# Editing a minibinder against a cyanobacterial YdhR family protein

A binder at this site had to cover hydrophobic side chains, many of them phenylalanines, while accommodating the acidic groups among them. Burying the first kind is generally favorable, but burying the second without a polar partner is costly. The target was a YdhR family protein from Cyanophyceae, possibly a single domain of it, and the binder had 92 residues. All structures and binding effects here were computed, and none was measured.

Target sequence: MIAVLVQFKLPASMTREHVKELFADIAFMFFDIPGLIRKYFLLAEDTDTVGGVYLWRSRQDAERYYTENFRLSIREQFGSEPFIIYFESPVVVDNMTGEAIAIS

Starting binder: ERKVTREHKKKVKKFLKENKDLIKELVKRVLKELEDFDPDKKIYFFVVTLDGKTYLVKVYKQEDGGYTFFIRDPDKELLAVVDEDGEPPPPF

The predicted pose of the binder on its target:
């Protein structure tokens, strides 16, 4: 599995409440995205940094999603460039299922 | 407390496909109303009646000056999310 951290900055014109409401409104769009297992919408507690953590089945699925069009959408919506970091996720522990999944 | 499910996404996708002209007309009417509103606002709310049906339209102003429209029925069920051209935005 591949975990991806996306971070970008809120413009001064957007409050945290504005962003929380927007994230809740768009959450439905993330159902059935090919290869996406899980996404957290995130707001940093102490800064204007927001973004998400995504868990993907494969790097190919993640790379297909984080395109120039994705970066353009963030610039259009928020006026900032996203920072995108890929992590190999060799083991995932899920206490809701009570399982740990190791993927080679 | 309130769950959004993959059935909601399916309903929105179906509504977008079946109601393109209605959505474009709703967007057109709201855009005309926005011409008279404070351009410094970032979120707008409208109640629009078309063909005897009422729609709730929430509008987010984007940093590039564009708009995203969230169209709901009177029970606040989401029907569509579109830009000013009536096209669904990519998820982010």
């Amino acid at each position: 599995m591949i975990a991806v951290l996306v971070q970008f900055k809120l413009p001064a014109s957007m409050t945290r409440e504005h962003v929380k409401e927007l994230f809740a409104d768009i959450a439905f769009m993330f159902f059935d995205i090919p290869g996406l297992i899980r996404k957290y919408f995130l707001l940093a507690e102490d800064t204007d940094t927001v973004g998400g953590v995504y868990l993907w089945r494969s790097r190919q699925d993640a790379e297909r999603y984080y395109t120039e069009n994705f970066r353009l959408s963030i610039r259009e919506q928020f006026g900032s460039e996203p920072f995108i970091i890929y992590f190999e996720s060799p083991v995932v522990v899920d206490n809701m299922t009570g399982e740990a999944i190791a993927i080679s | 407390e309130r769950k959004v499910t993959r059935e909601h996404k399916k309903k929105v996708k179906k509504f977008l496909k079946e109601n393109k002209d209605l959505i474009k007309e709703l967007v057109k009417r709201v855009l005309k109303e926005l011409e008279d509103f404070d351009p410094d606002k970032k979120i707008y709310f409208f109640v629009v009646t078309l063909d005897g049906k009422t729609y709730l339209v929430k509008v987010y102003k984007q940093e590039d000056g564009g708009y995203t429209f969230f169209i709901r029925d009177p029970d606040k069920e989401l029907l569509a999310v579109v830009d000013e051209d009536g096209e669904p935005p990519p998820p982010f």

Each round applied script-chosen edits to the incumbent, the best design so far. Edited residues belong to the binder, and the partners they touch belong to the target.

## Round 1

In F37E+E63M+D64N+F70I, binder F37 had no steady partner, E63 lay against target P11 and Q77–G79 and hydrogen-bonded to S13, D64 sat near E76, and binder F70 touched D25 and I26. Upon these edits, the complex was predicted to form more readily, and all four were kept. M63 traded the S13 bond for packing on target M14, N64 retained a backbone bond to E76, and I70 touched only D25. Relieved acid–acid repulsion and added nonpolar contact plausibly helped.

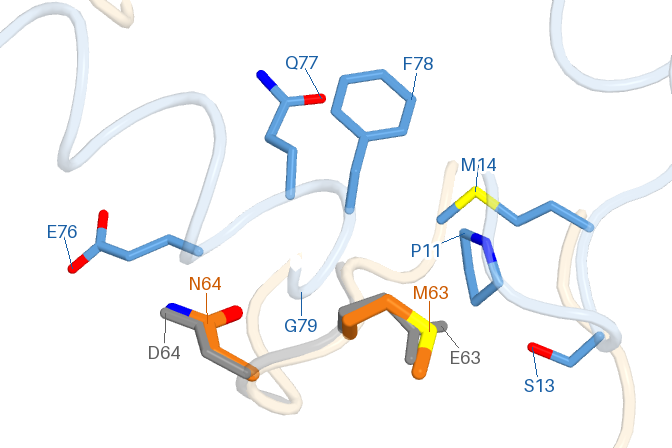
E63M+D64N near target M14 and E76–G79, with old side chains gray, new ones orange and target residues blue. The close-ups each come from a single predicted structure, whose polar contacts are dashed; only those that persist from model to model count as bonds in the text.

## Round 2

Y60E+N64I+L78F+F92Y altered Y60, which touched target H18, E21, L22 and D25; N64, beside E76; L78, on F28; and terminal F92, among F23, I26 and F78. With these edits, predicted affinity fell. E60 hydrogen-bonded to target H18 but brought negative charge near D25, a likely penalty. Y92 kept the terminal backbone bonds.

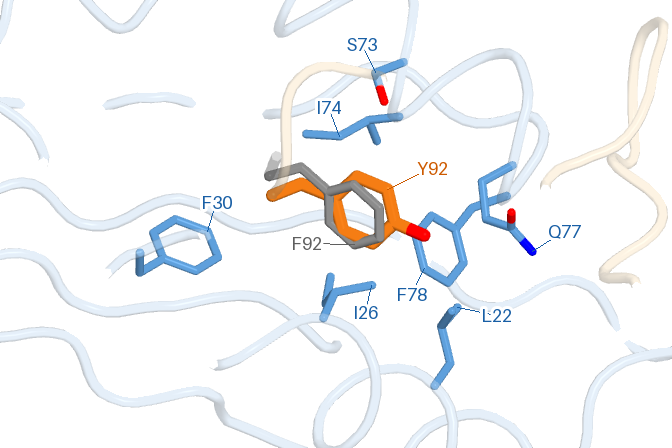
F92Y among target L22, I26, I74 and F78.

## Round 3

K9G+Y60L+I70F+F92Y revisited positions 60 and 92, and changed K9, on target F28, M29 and F31, and I70, on D25. Seemingly, the variant's computed affinity was lower than the incumbent's. G9 only grazed target F28, and L60 reached just L22. Lost packing may have contributed, as may glycine's tendency to loosen a helix.

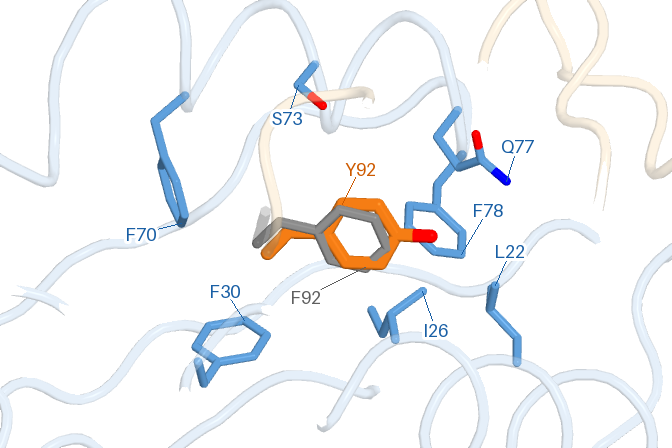
F92Y near target I26, Q77 and F78.

## Round 4

In V12S+I43M+K58L+R72K, V12 had rested on target F28 and I43 on H18, while K58 formed salt bridges with E21 and D25, and R72 with D25. When these edits were applied, predicted binding went down sharply. S12, M43 and K72 kept their partners, but L58 could not pair with either acid. That loss, or a polar serine against the F28 ring, may have been responsible.

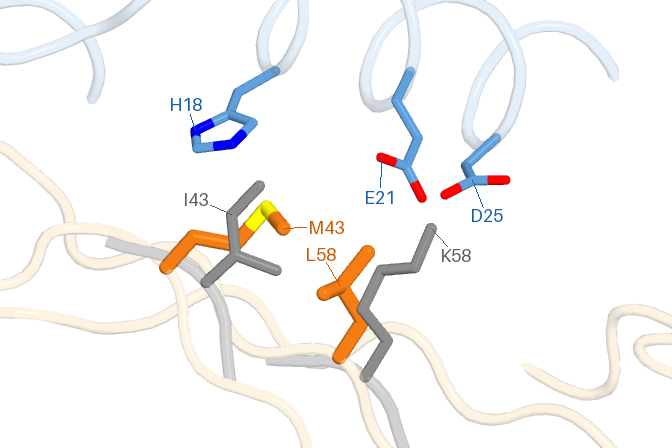
I43M+K58L beside target H18, E21 and D25.

## Round 5

K9A+K42H+L50A+Y60F changed K9, on target F28, M29 and F31; K42, on H18; L50, which had no steady partner; and Y60, hydrogen-bonded to D25. Following these edits, modelled binding was enhanced, and all four entered the incumbent. A9 still touched target F28 and F31, H42 hydrogen-bonded to S13, and F60 settled on M14 and L22. Binder K13 also paired with target D32. Nonpolar packing at position 60 may have compensated for the lost hydroxyl.

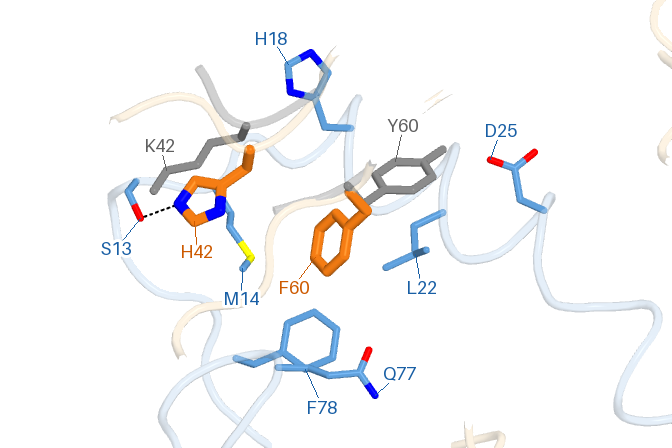
Y60F+K42H near target S13, M14, H18 and L22.

## Round 6

V12E+K58F+K61F replaced V12, on target F28; K58, paired with E21 and D25; and K61, which brushed M14. Upon these edits, the complex was predicted to form far less readily. No reliable binding arrangement emerged, so the new contacts were unknown. An acid facing an aromatic ring, and a ring facing two acids, were plausible mismatches.

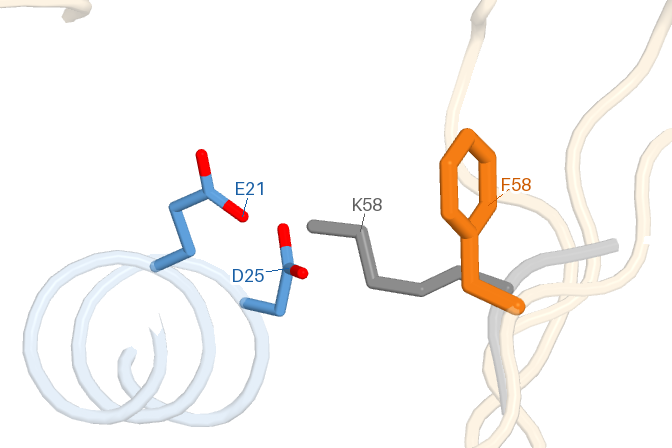
K58F with target E21 and D25.

## Round 7

K58S+F60W+K61M+L78I again changed the two lysines, along with F60, on target M14 and L22, and L78, on F28. With these edits, predicted affinity fell. W60 added contacts with target H18 and V19, but S58 had no steady partner, and I78 moved from F28 to D25. The larger ring apparently could not offset those losses.

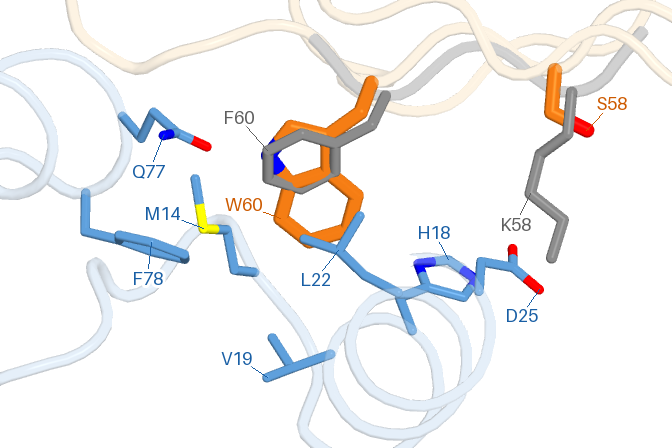
F60W+K58S near target M14, H18, L22 and D25.

## Round 8

In V47T+M63E+I70F, V47 had no steady partner, M63 packed on target P11, M14 and Q77–G79, and I70 touched D25. The variant's computed affinity appeared far lower than the incumbent's. E63 lost target M14, while binder F70 gained L22 and I26. Returning an acid to a largely nonpolar patch may have hurt, and T47 could have disturbed the binder's own strand.

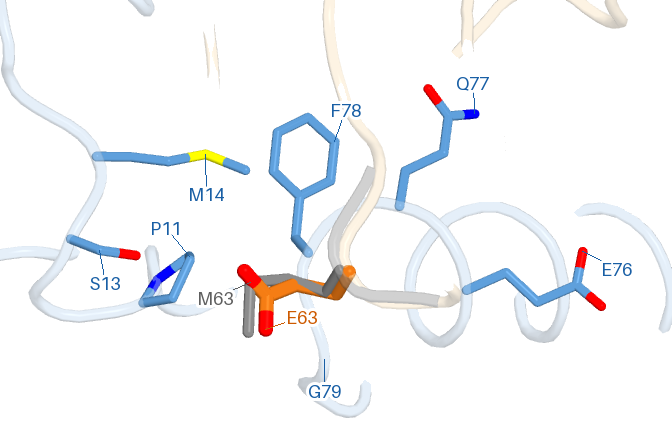
M63E near target P11, M14 and E76–G79.

## Round 9

I43K+K58R replaced I43, on target H18, and K58, paired with E21 and D25. When this pair was applied, predicted binding went down. K43 found no steady partner, R58 paired only with target E21, and binder H42 lost S13 and M14. Conserving the charge at position 58 thus did not preserve the local contacts, though either edit could have been responsible.

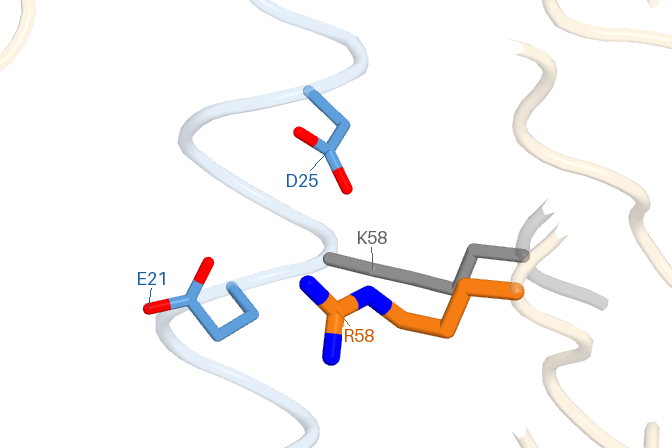
K58R beside target E21 and D25.

## Round 10

A9R+M63E+R72A+F92L changed A9, on target F28 and F31; M63, on P11 and M14; R72, paired with D25; and F92, on F23, I26, Q77 and F78. Following these edits, modelled binding was greatly reduced. R9 gained a salt bridge with target D32, but A72 lost the one with D25, E63 lost M14, and L92 lost Q77 and the backbone bond to K39. No single cause could be separated out.

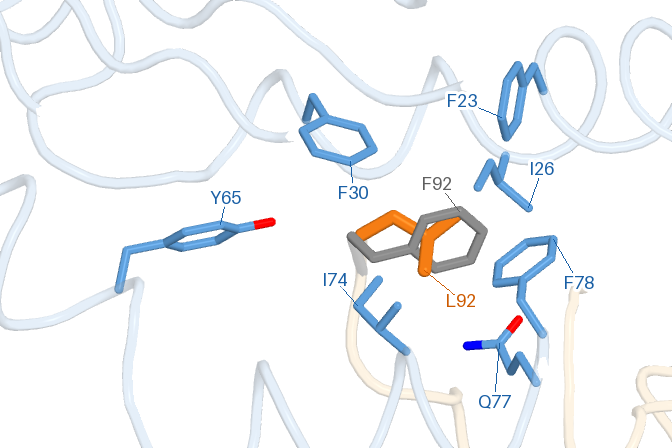
F92L among target F23, I26, Y65 and F78.

## Round 11

V12I+M63E+I70F+F92Y altered V12, on target F28; M63, on M14 and its neighbors; I70, on D25; and F92, among F23, I26 and F78. Upon these edits, the complex was predicted to form less readily. I12 stayed on target F28, and Y92 added a hydrogen bond to Q77. The pairing of M63E and I70F, shared with round 8, was a reasonable suspect.

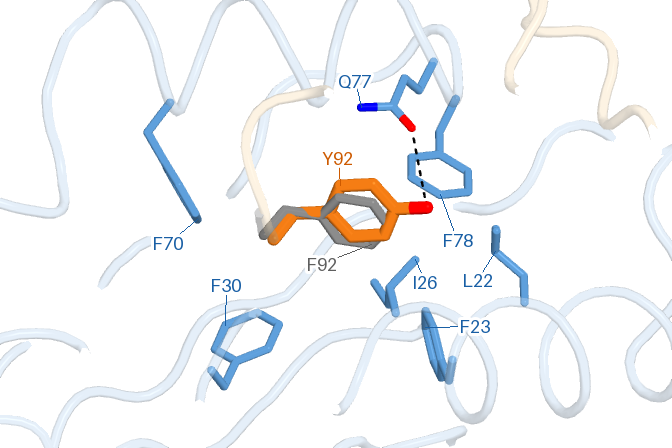
F92Y near target L22, F23, I26 and Q77.

## Round 12

In V4L+R6W+F60Y+I70R, V4 had touched target F28, R6 had bonded to F31 and D32, F60 lay on M14 and L22, and I70 on D25. With these edits, predicted affinity fell steeply. L4 packed more widely and R70 paired with target D25, but W6 lost both polar bonds, Y60 exchanged its packing for a hydrogen bond to E21, and binder H42 disengaged. The losses apparently outweighed the gains.

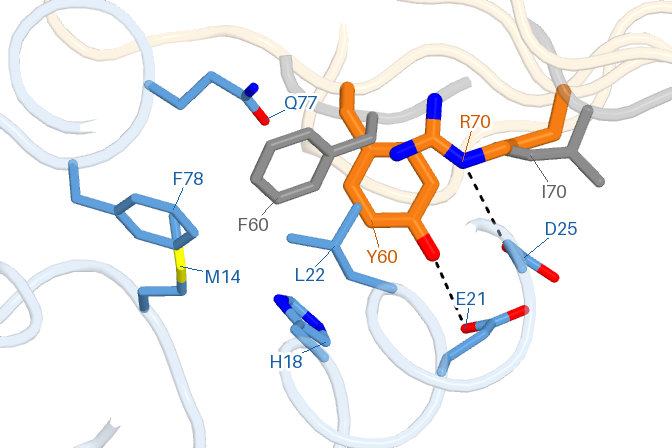
F60Y+I70R near target M14, E21, L22 and D25.

## Round 13

K13N+H42F+F45V+I70Y changed K13, paired with target D32; H42, bonded to S13; F45, without a steady partner; and I70, on D25. Seemingly, the variant's computed affinity was far below the incumbent's. N13 and F42 lost those polar bonds. Y70 spread onto target L22 and I26 while binder K58 lost D25, suggesting that the ring disturbed the charge pairing.

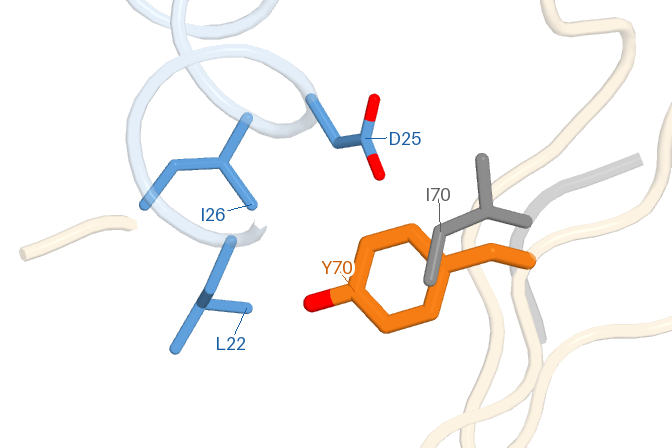
I70Y against target L22, D25 and I26.

## Round 14

H8D+V12I changed two residues in the binder's first helix: H8, without a steady partner, and V12, on target F28. When this pair was applied, predicted binding went up, and both were carried forward. I12 remained on F28, D8 made no steady contact, and binder F60 gained target F78. Isoleucine may have covered the F28 ring better, although the contacts did little to explain the gain.

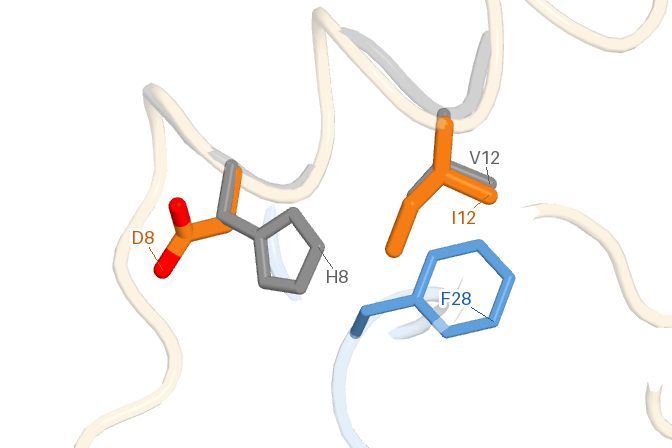
V12I+H8D with target F28.

## Round 15

V4W+I12V+P89W replaced V4 and I12, both on target F28, and P89, on M29. Following these edits, modelled binding was greatly reduced. W4 shifted to target F31, W89 added Q77, and binder R6 lost its hydrogen bond to F31. Thinner coverage of F28, or strain from two bulky rings, could have accounted for the drop.

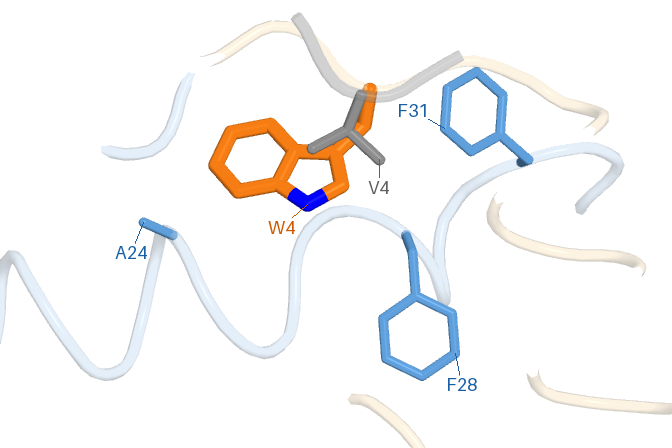
V4W near target A24, F28 and F31.

## Round 16

In I43N+P91R+F92L, I43 had touched target H18, P91 lay on M29 and F30, and F92 on F23, I26, Q77 and F78. Upon these edits, the complex was predicted to form more readily, and all three were kept. N43 hydrogen-bonded to target H18, while R91 bonded to the M29 backbone and reached I33. L92 packed on F23, I26 and F78, with backbone bonds to K39, Y54 and Y65. The added polar bonds may have helped, and leucine was evidently acceptable despite round 10.

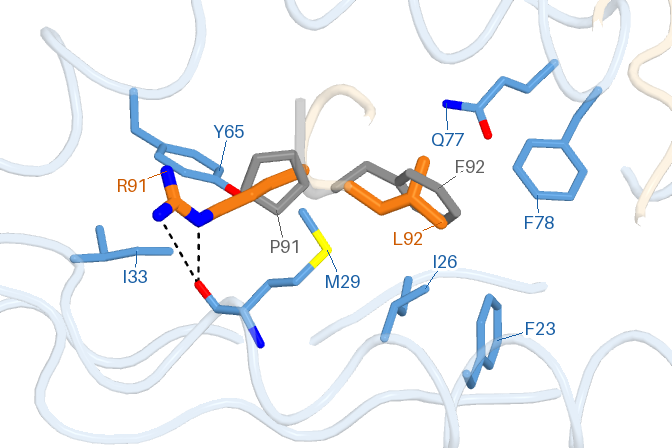
F92L+P91R near target F23, I26, M29 and Y65.

## Round 17

R6M+V81A+P89M+P90E changed R6, bonded to target F31 and D32; V81, on F28; P89, on M29; and P90, on S73. With these edits, predicted affinity fell. M6 kept only its packing on F31, A81 stayed on F28, M89 added I26, and E90 made only glancing contacts. The lost salt bridge, or a floppier tail without two prolines, offered plausible explanations.

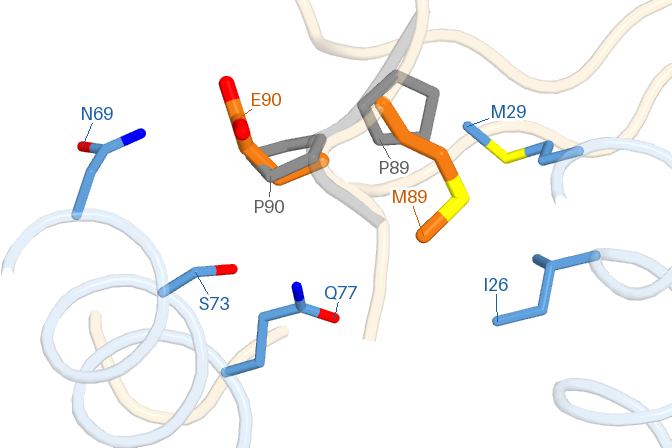
P90E+P89M near target I26, M29, N69 and S73.

## Round 18

N43Y+R72V replaced N43, hydrogen-bonded to target H18, and R72, paired with D25. The variant's computed affinity appeared about the same, and the incumbent stayed. Y43 packed on H18 without the hydrogen bond, and V72 had no steady partner. Both polar interactions seemed dispensable here, perhaps because binder K58 still served target D25.

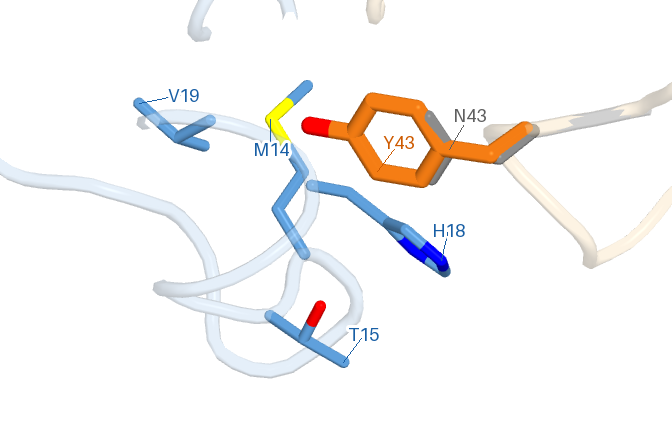
N43Y near target M14, H18 and V19.

## The resulting design

The best design came from round 16 and combined the edits of rounds 1, 5, 14 and 16. It was predicted to bind far better than the starting binder, with a confidently modelled interface.

Final binder: ERKVTREDAKKIKKFLKENKDLIKELVKRVLKELEDEDPDKHNYFFVVTADGKTYLVKVFKQMNGGYTFIIRDPDKELLAVVDEDGEPPPRL

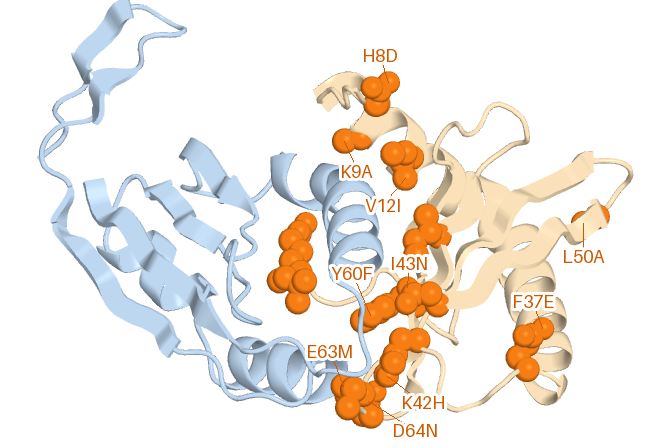
The whole final complex, with the target pale blue, the binder pale orange and side chains differing from the start as orange spheres.

## What this target wants from a binder

Because edits always came in groups, each positional preference was an inference. The predictions favored modest nonpolar side chains around target F28, supplied by binder V4, A9, I12, L78 and V81. They also favored binder F60 and M63 over target M14 and F78, and a nonpolar terminal residue, L92, against F23, I26 and F78, with its backbone bonded to K39, Y54 and Y65.

For the target's acids, the predictions favored binder K58 between E21 and D25, R6 and K13 beside D32, and neutral N64 near E76. Every variant replacing K58 fared worse, whereas R72 seemed optional. Binder H42 and R91 supplied hydrogen bonds to target S13 and the M29 backbone.

Designs were predicted to fare worse with acids at binder positions 60 or 63, polar residues at 12, aromatics or arginine in place of I70, or tyrosine at 92. Larger side chains often touched more of the target without improving predicted binding.